The target was a Zn-dependent protease with an MMP-like domain, from Actinomycetota, with this sequence: MCPQRFDELVSDALDLVPDELAKAMDNVVVLVADRNAEEPELLGLYEGIALTERDSWYAAGSLPDTITIYRGALLDTCDTEAQVVEEVAITVIHEIAHHFGIDDERLHDLGWG

The binder began as this 88-residue miniprotein: SELDEMDKKLEELEKDFEEIMKKGGDKVDPEIAELVKRFIKSAEKLLDEMMKKVKNGKKVSRVMIPINYLYLLIIAFLVEELIKQANN

The predicted pose of the binder on its target:
């Protein structure tokens, strides 16, 4: 799958994110990379300061939070373009939880495994 | 019954939120309280849409259920934060 087609599928997946979640992600940038060097099977990565840890410093022009989507790892797990859209959407939704201060252990405890 | 379980959980979270706002609403971060209100409303709307599709014999999207679980998860997490704030 060429990178341009994957980017189109990511855009389709992002359109599935409800407006209320998108509004809450006002300063979050979505990036695409091939693989995480340290965890090649990782599907997504959130990097930034969660809302619950934030103070006024963040509004003073700090760098945006990022969600990175790993194309290589996602394509390894998907057989169809429809599965790619669904899996990217689920991955983005998972990483949005981190923006709200919910870590991977908490997600597992709440039954999102 | 999965939609029924989601509905029950959403009702519980809404009751918890209303009780927090009644007892300690002036102590909580208003931005977090507003997020909880918006997510409850969005979760109710999405759940109603899913329940209408099931009633009409239509297929529910495989993404709608995970999205609504994410709403419930976020609401639960933020309500816990509001409880901490209201008790301080």
């Amino acid at each position: 799958m060429c990178p341009q087609r994957f980017d189109e599928l990511v855009s389709d997946a992002l359109d599935l994110v409800p407006d209320e979640l998108a509004k809450a992600m006002d300063n979050v940038v979505v990036l695409v990379a091939d693989r995480n060097a340290e965890e090649p099977e990782l599907l997504g990565l959130y990097e930034g300061i969660a809302l619950t840890e934030r103070d006024s410093w963040y509004a003073a022009g700090s760098l945006p939070d990022t969600i990175t989507i790993y194309r290589g790892a996602l394509l390894d797990t998907c057989d169809t373009e429809a599965q790619v859209v669904e899996e990217v959407a689920i991955t983005v939704i998972h990483e949005i939880a981190h923006h709200f201060g919910i870590d991977d252990e908490r997600l597992h405890d709440l039954g999102w495994g | 019954s999965e939609l029924d379980e989601m509905d029950k959980k959403l009702e519980e979270l809404e009751k918890d939120f209303e009780e927090i706002m009644k007892k300690g609403g002036d102590k909580v971060d208003p931005e977090i309280a507003e997020l909880v209100k918006r997510f409850i409303k969005s979760a109710e709307k999405l759940l109603d849409e899913m329940m209408k599709k099931v009633k009409n014999g239509k297929k529910v999207s495989r993404v709608m259920i995970p999205i609504n679980y994410l709403y419930l998860l976020i609401i639960a997490f933020l309500v816990e934060e509001l409880i901490k704030q209201a008790n301080n």

Every structure, and every judgment that a mutation strengthened, weakened or preserved binding, was computed rather than measured.

Let's begin with F to P at position 77, in the binder's third helix. This variant was predicted to bind about as well as the starting design, our first baseline. Proline tends to disrupt a helix, but neither version could be placed reliably on the target, so there were no contacts to compare. The baseline stayed.

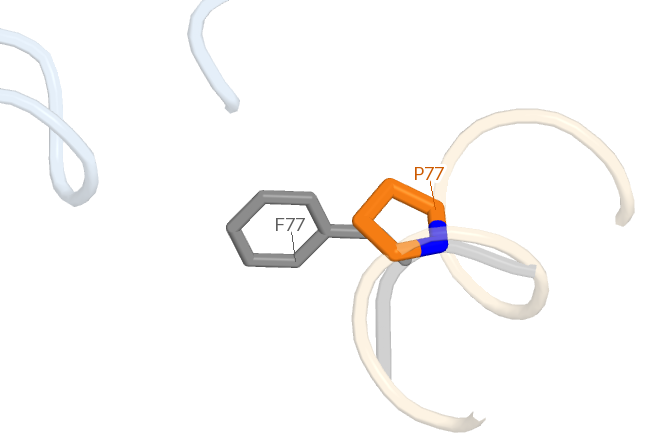
F to P at position 77, with the old binder laid onto the new pose, the old side chain gray and the new one orange; target residues, blue in close-ups, were too distant to draw. In every panel, a dashed line is a polar contact in that particular model; some don't hold up in repeat predictions, and the text doesn't count them.

Next came P to K at position 30, in the second helix. With this mutation, affinity was expected to stay roughly put. A flexible, charged residue replaced a rigid one, yet the binder still had no dependable binding position, and the mutation was left behind.

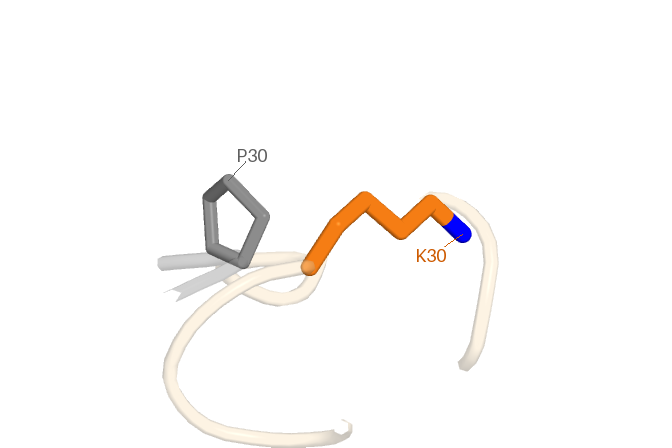
P to K at position 30, with no target residue near enough to draw.

When F to Y at position 39 and L to P at position 70 went into the binder together, predicted affinity fell. Proline may have distorted the third helix, but without a credible complex before or after, contacts could not explain the decline. Neither mutation could be blamed individually, and both were dropped.

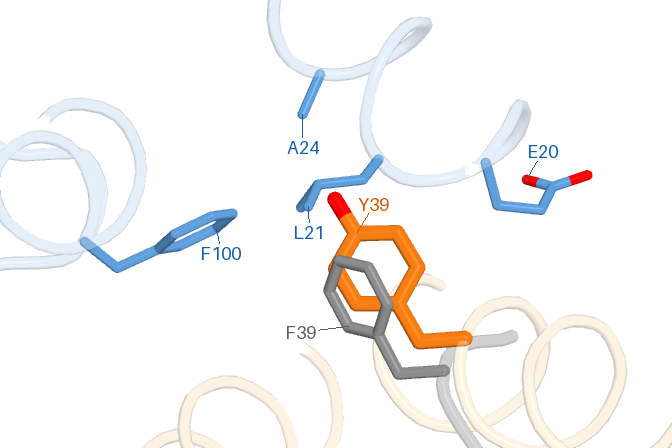
F to Y at position 39, beside target E20, L21, A24 and F100.

For I to G at position 74 with E to A at position 80, the binding prediction was essentially unchanged from the baseline. Both mutations trimmed side chains from the third helix, and the binder's placement remained uncertain. The starting design stayed on.

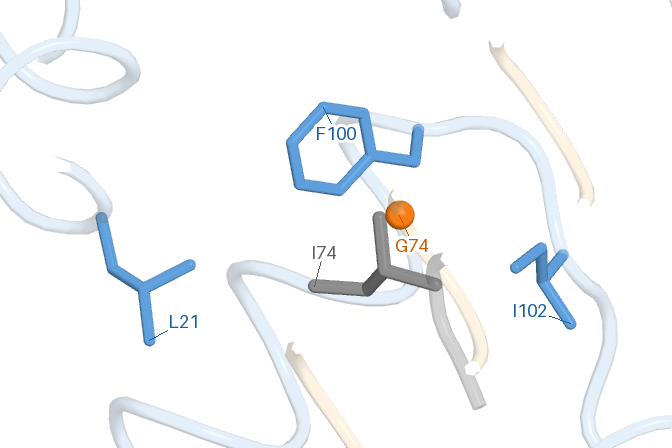
I to G at position 74, beside target L21, F100 and I102.

Then came L to Y at position 70. Owing to this mutation, the modelled complex strengthened greatly. For the first time, the binder took up a well-defined position. Its Y70 lay against target I93, H94 and L107 and formed a hydrogen bond to H94. Leucine offers only a hydrocarbon surface, whereas tyrosine has a broad ring and a hydroxyl group, a combination that plausibly suited a histidine flanked by nonpolar residues. This variant became the baseline.

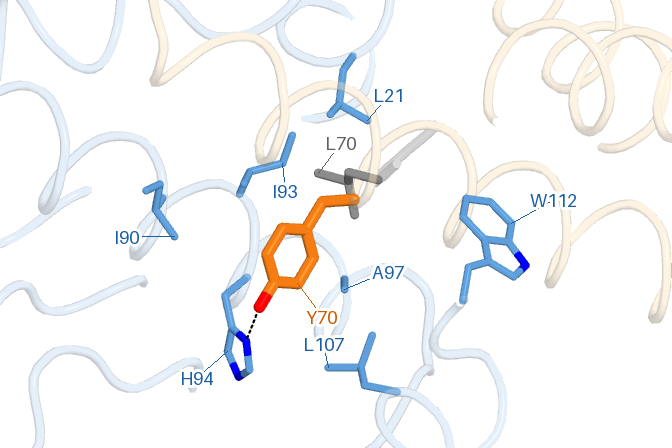
L to Y at position 70, among target residues including I93, H94 and L107.

The variant with R to E at position 38, in the second helix, was predicted to bind far less tightly than that baseline. Binder R38 had rested against target E20 and formed a salt bridge with it. Glutamate would set one negative charge opposite another, which may be why the binder no longer docked convincingly. R38 was kept.

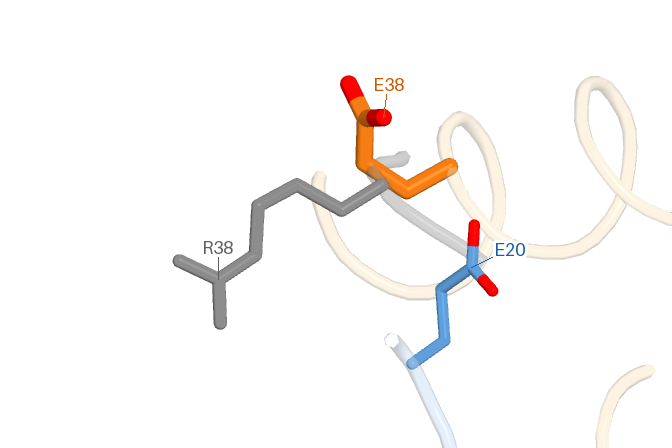
R to E at position 38, with target E20.

With Y to V at position 70, affinity was expected to decrease sharply. Valine still touched target I93, but it met L21 and W112 in place of H94 and L107, and the hydrogen bond was gone. The binder shifted as well. Its L35 reached target W57, its V63 reached A89, and its R62 formed a salt bridge with E87. Meanwhile, binder F39 left target A24 and F100, and binder K9 left W112. Those new contacts apparently could not make up for the arrangement that tyrosine had supported, so Y70 stayed.

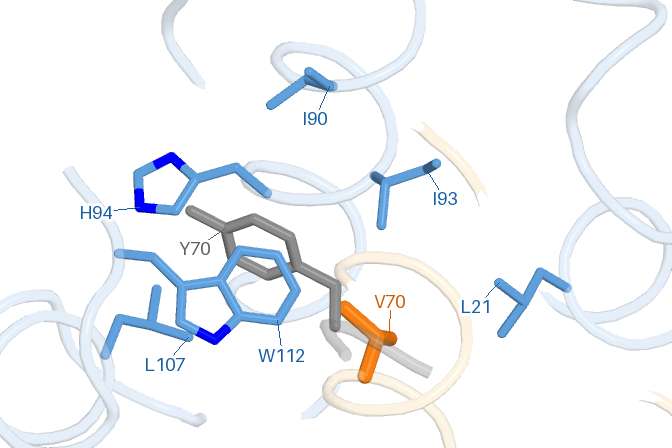
Y to V at position 70, among target residues including L21, I93, H94 and W112.

When R to H at position 38 went into the binder, predicted affinity fell steeply, and the complex again became ill-defined. Histidine is shorter than arginine and mostly uncharged at neutral pH. Taken with the glutamate result, this suggested that avoiding repulsion was not enough: target E20 seemed to call for a positive partner with a long reach. The baseline stood.

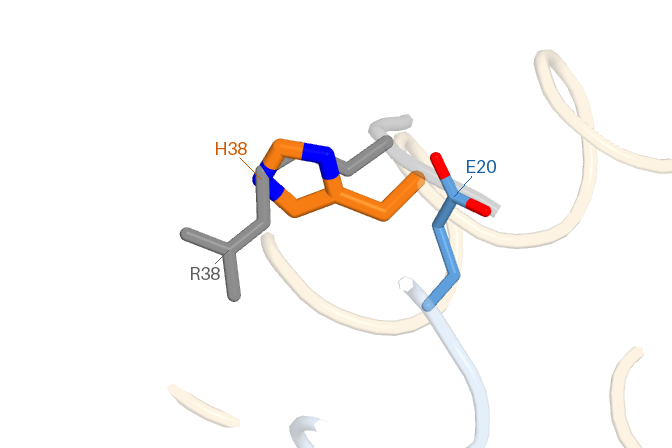
R to H at position 38, with target E20.

Now consider F to R at position 39 together with R to K at position 62. The computed verdict was much weaker binding. Binder F39 had nestled against target E20, L21, A24 and F100, while binder R62 had formed a salt bridge with E86. Afterwards, no reliable arrangement remained. Lysine preserved the charge at 62, so putting arginine into the largely nonpolar patch at 39 was the likelier cause, though neither mutation was tested alone. Both were discarded.

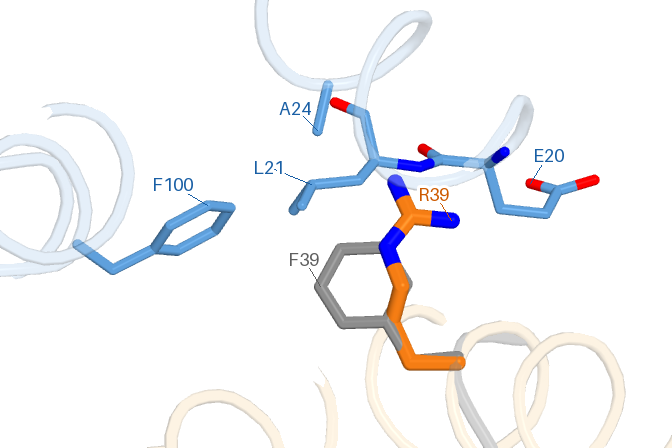
F to R at position 39, with the variant laid onto the earlier design's pose beside target E20, L21, A24 and F100.

As a result of P to T at position 66, the complex was predicted to strengthen. Threonine leaned on target I90 just as proline had, and binder R62 actually lost its salt bridge to target E86, so the contacts did not explain the gain. One possibility lay in the backbone: replacing proline restored an amide hydrogen and may have steadied the third helix, one turn from Y70. T66 joined Y70 in the new baseline.

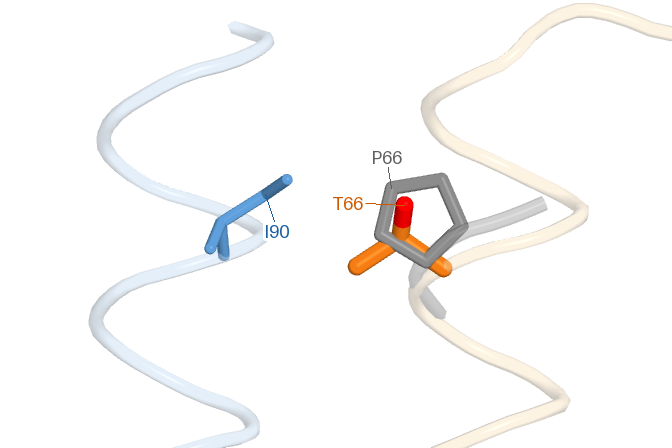
P to T at position 66, with target I90.

The variant combining V to T at position 63 and I to W at position 67 was expected to bind much less tightly than the baseline. Binder T63 stayed against target E86. At 67, tryptophan kept target P18 and I93, gave up L16, and added V17, L21 and A89, while binder I74 picked up I93. Notice that wider contact did not mean a better prediction. The bulky ring may have crowded the interface, or the more polar threonine may have been costly. Neither was carried forward.

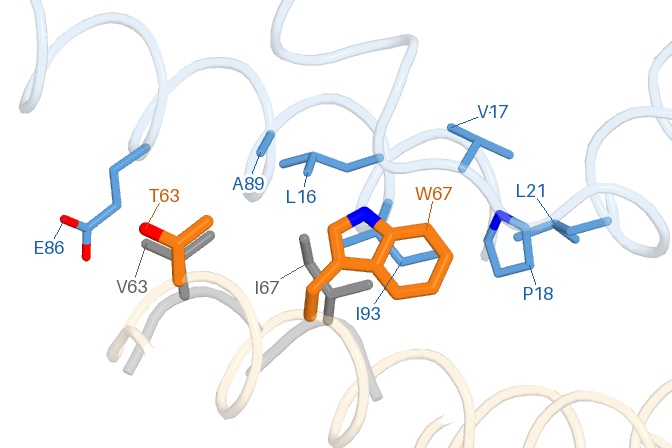
I to W at position 67 and V to T at position 63, among target residues including L16, P18, E86 and I93.

With V to N at position 63 and I to N at position 74, computed affinity decreased drastically. Binder V63 had touched target E86, and binder I74 had occupied a hydrophobic patch made of target L21, A97, F100 and I102. The variant had no settled place on the target. Burying a polar amide in that patch would probably be expensive, although the two mutations' effects could not be separated. The baseline was retained.

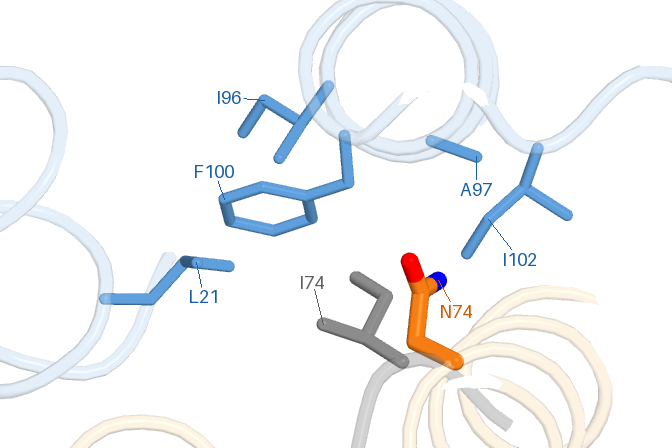
I to N at position 74, with target L21, I96, A97, F100 and I102.

When Y to K at position 69 was put into the binder, predicted affinity more or less held. Lysine lay against target W112 as tyrosine had, perhaps using the hydrocarbon stretch of its side chain. Binder K9 and L72 both lost touch with W112, apparently at little cost. With no clear gain, the variant was set aside.

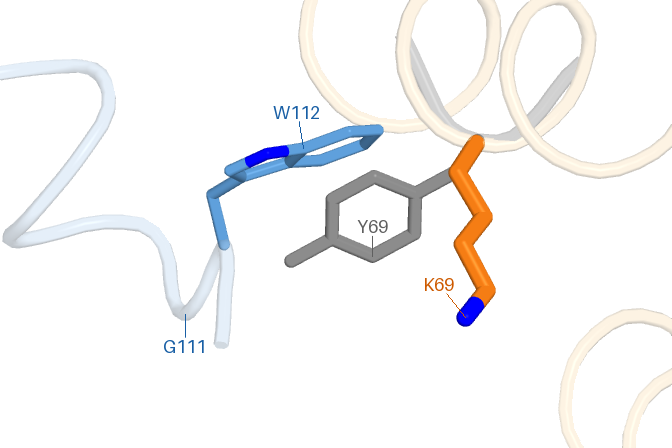
Y to K at position 69, beside target G111 and W112.

For I to L at position 74, the prediction was weaker binding than the baseline. Isoleucine had reached target L21, A97, F100 and I102, but leucine kept only F100, and binder F77 also came away from target L110. These two side chains are equal in size and similarly hydrophobic, but they branch at different points. So this patch appeared to be sensitive to shape, and I74 stayed.

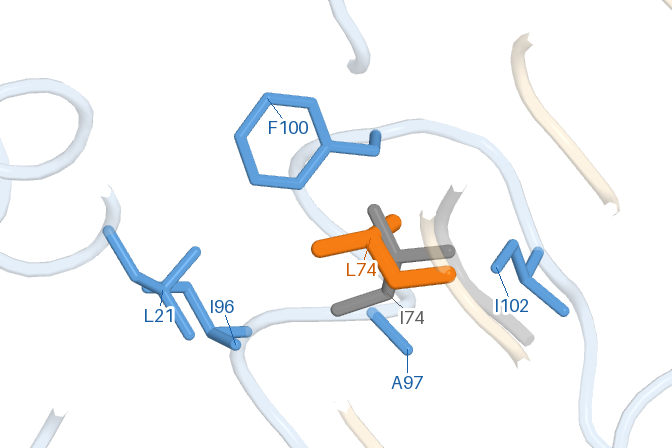
I to L at position 74, with target L21, I96, A97, F100 and I102.

After K to V at position 9, in the first helix, the modelled complex remained about as strong as before. The long lysine had reached target W112, whereas the short valine made no lasting contact with the target. Here again, that contact looked dispensable. The baseline did not change.

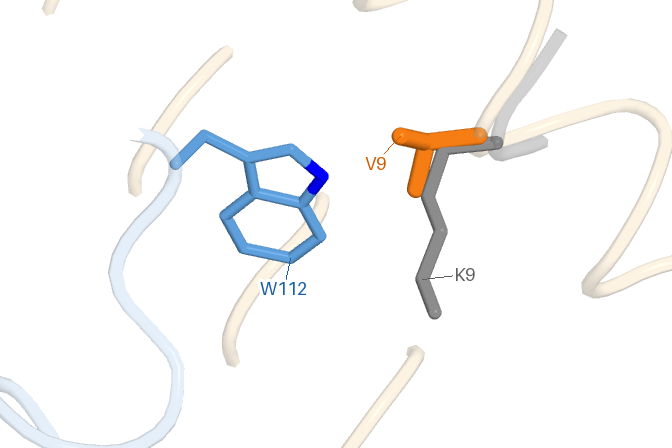
K to V at position 9, with target W112.

The variant with Y to F at position 71 and F to I at position 77 was predicted to bind about as well as the baseline. Binder F71 kept the contacts with target P18 and L21, suggesting that the ring mattered more than the hydroxyl there. Binder I77 retained target I102, R106 and L110 but lost G101, and binder A76 gained W112. The two hydrophobic replacements seemed tolerable as a pair, but they were not adopted.

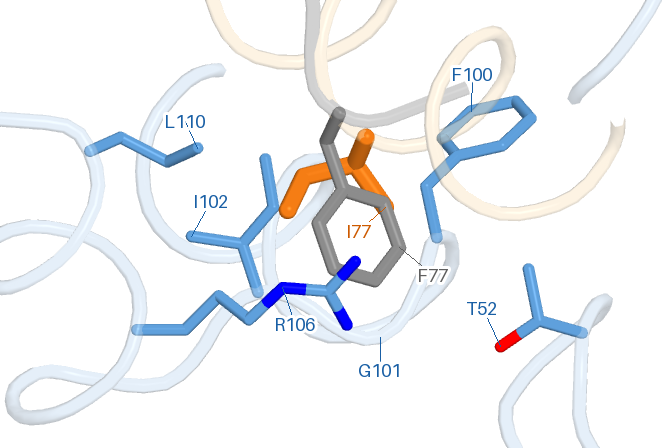
F to I at position 77, among target residues including G101, I102, R106 and L110.

With Y to K at position 69 and E to Q at position 81, affinity was expected to increase. Binder K69 only grazed target L110, where tyrosine had rested on W112. Position 81 had no persistent target contact before or after, and binder F77 lost target R106 and L110, so the contacts did not account for the improvement. Because the lysine alone had made little difference, the glutamine probably contributed, by itself or in combination. Together they made the binder's net charge more positive, which may have suited this acidic target. Both were kept.

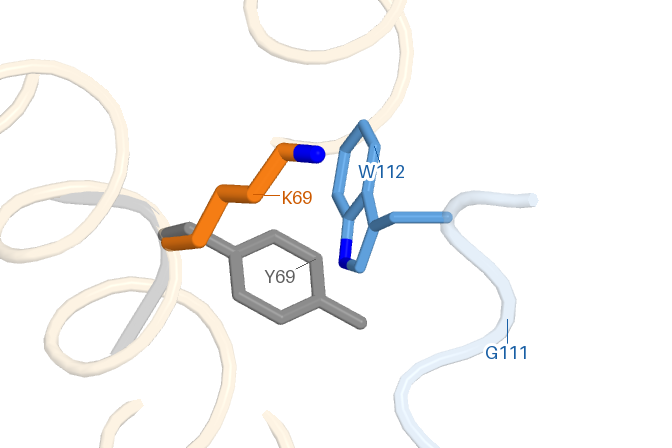
Y to K at position 69, shown with target G111 and W112.

That variant was the best overall, with a confidently modelled interface and far stronger predicted binding than the start. It carried P to T at position 66, Y to K at position 69, L to Y at position 70 and E to Q at position 81.

Here is its sequence: SELDEMDKKLEELEKDFEEIMKKGGDKVDPEIAELVKRFIKSAEKLLDEMMKKVKNGKKVSRVMITINKYYLLIIAFLVEQLIKQANN

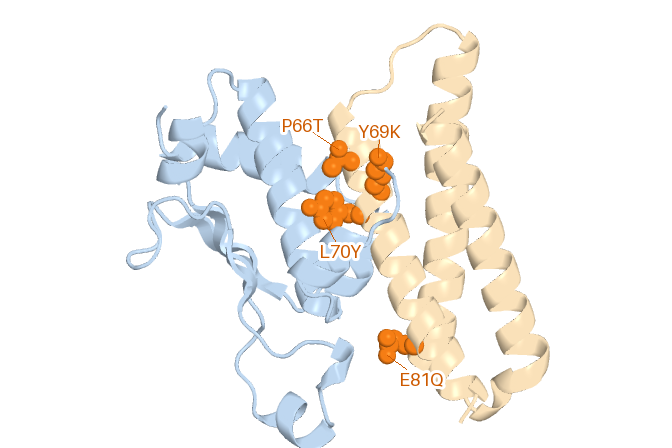
The whole final complex, with the target pale blue, the binder pale orange and the side chains that differ from the start as orange spheres.

So what did this target want from a binder? The predictions favored a largely hydrophobic face on the third helix, built around tyrosine at 70, which met target I93 and L107 and hydrogen-bonded to H94. They favored isoleucine at 74, fitted against target L21, A97, F100 and I102. From the second helix, they favored arginine at 38 opposite target E20 and, on less direct evidence, phenylalanine at 39. Around that core, binder V63, M64, I67, Y71, L73, F77 and L78 supplied further nonpolar contact, and binder E80 paired with target R106.

The predictions also preferred threonine to proline at 66, and favored lysine at 69 combined with glutamine at 81. Position 9 was forgiving, and 71 and 77 accepted a pair of hydrophobic substitutes. What they argued against was removing the positive charge at 38, shrinking 70 to valine, or even moving the branch at 74. From paired mutations, and so with less certainty, they also discouraged a charge at 39, extra bulk at 67, and polar side chains at 63 and 74.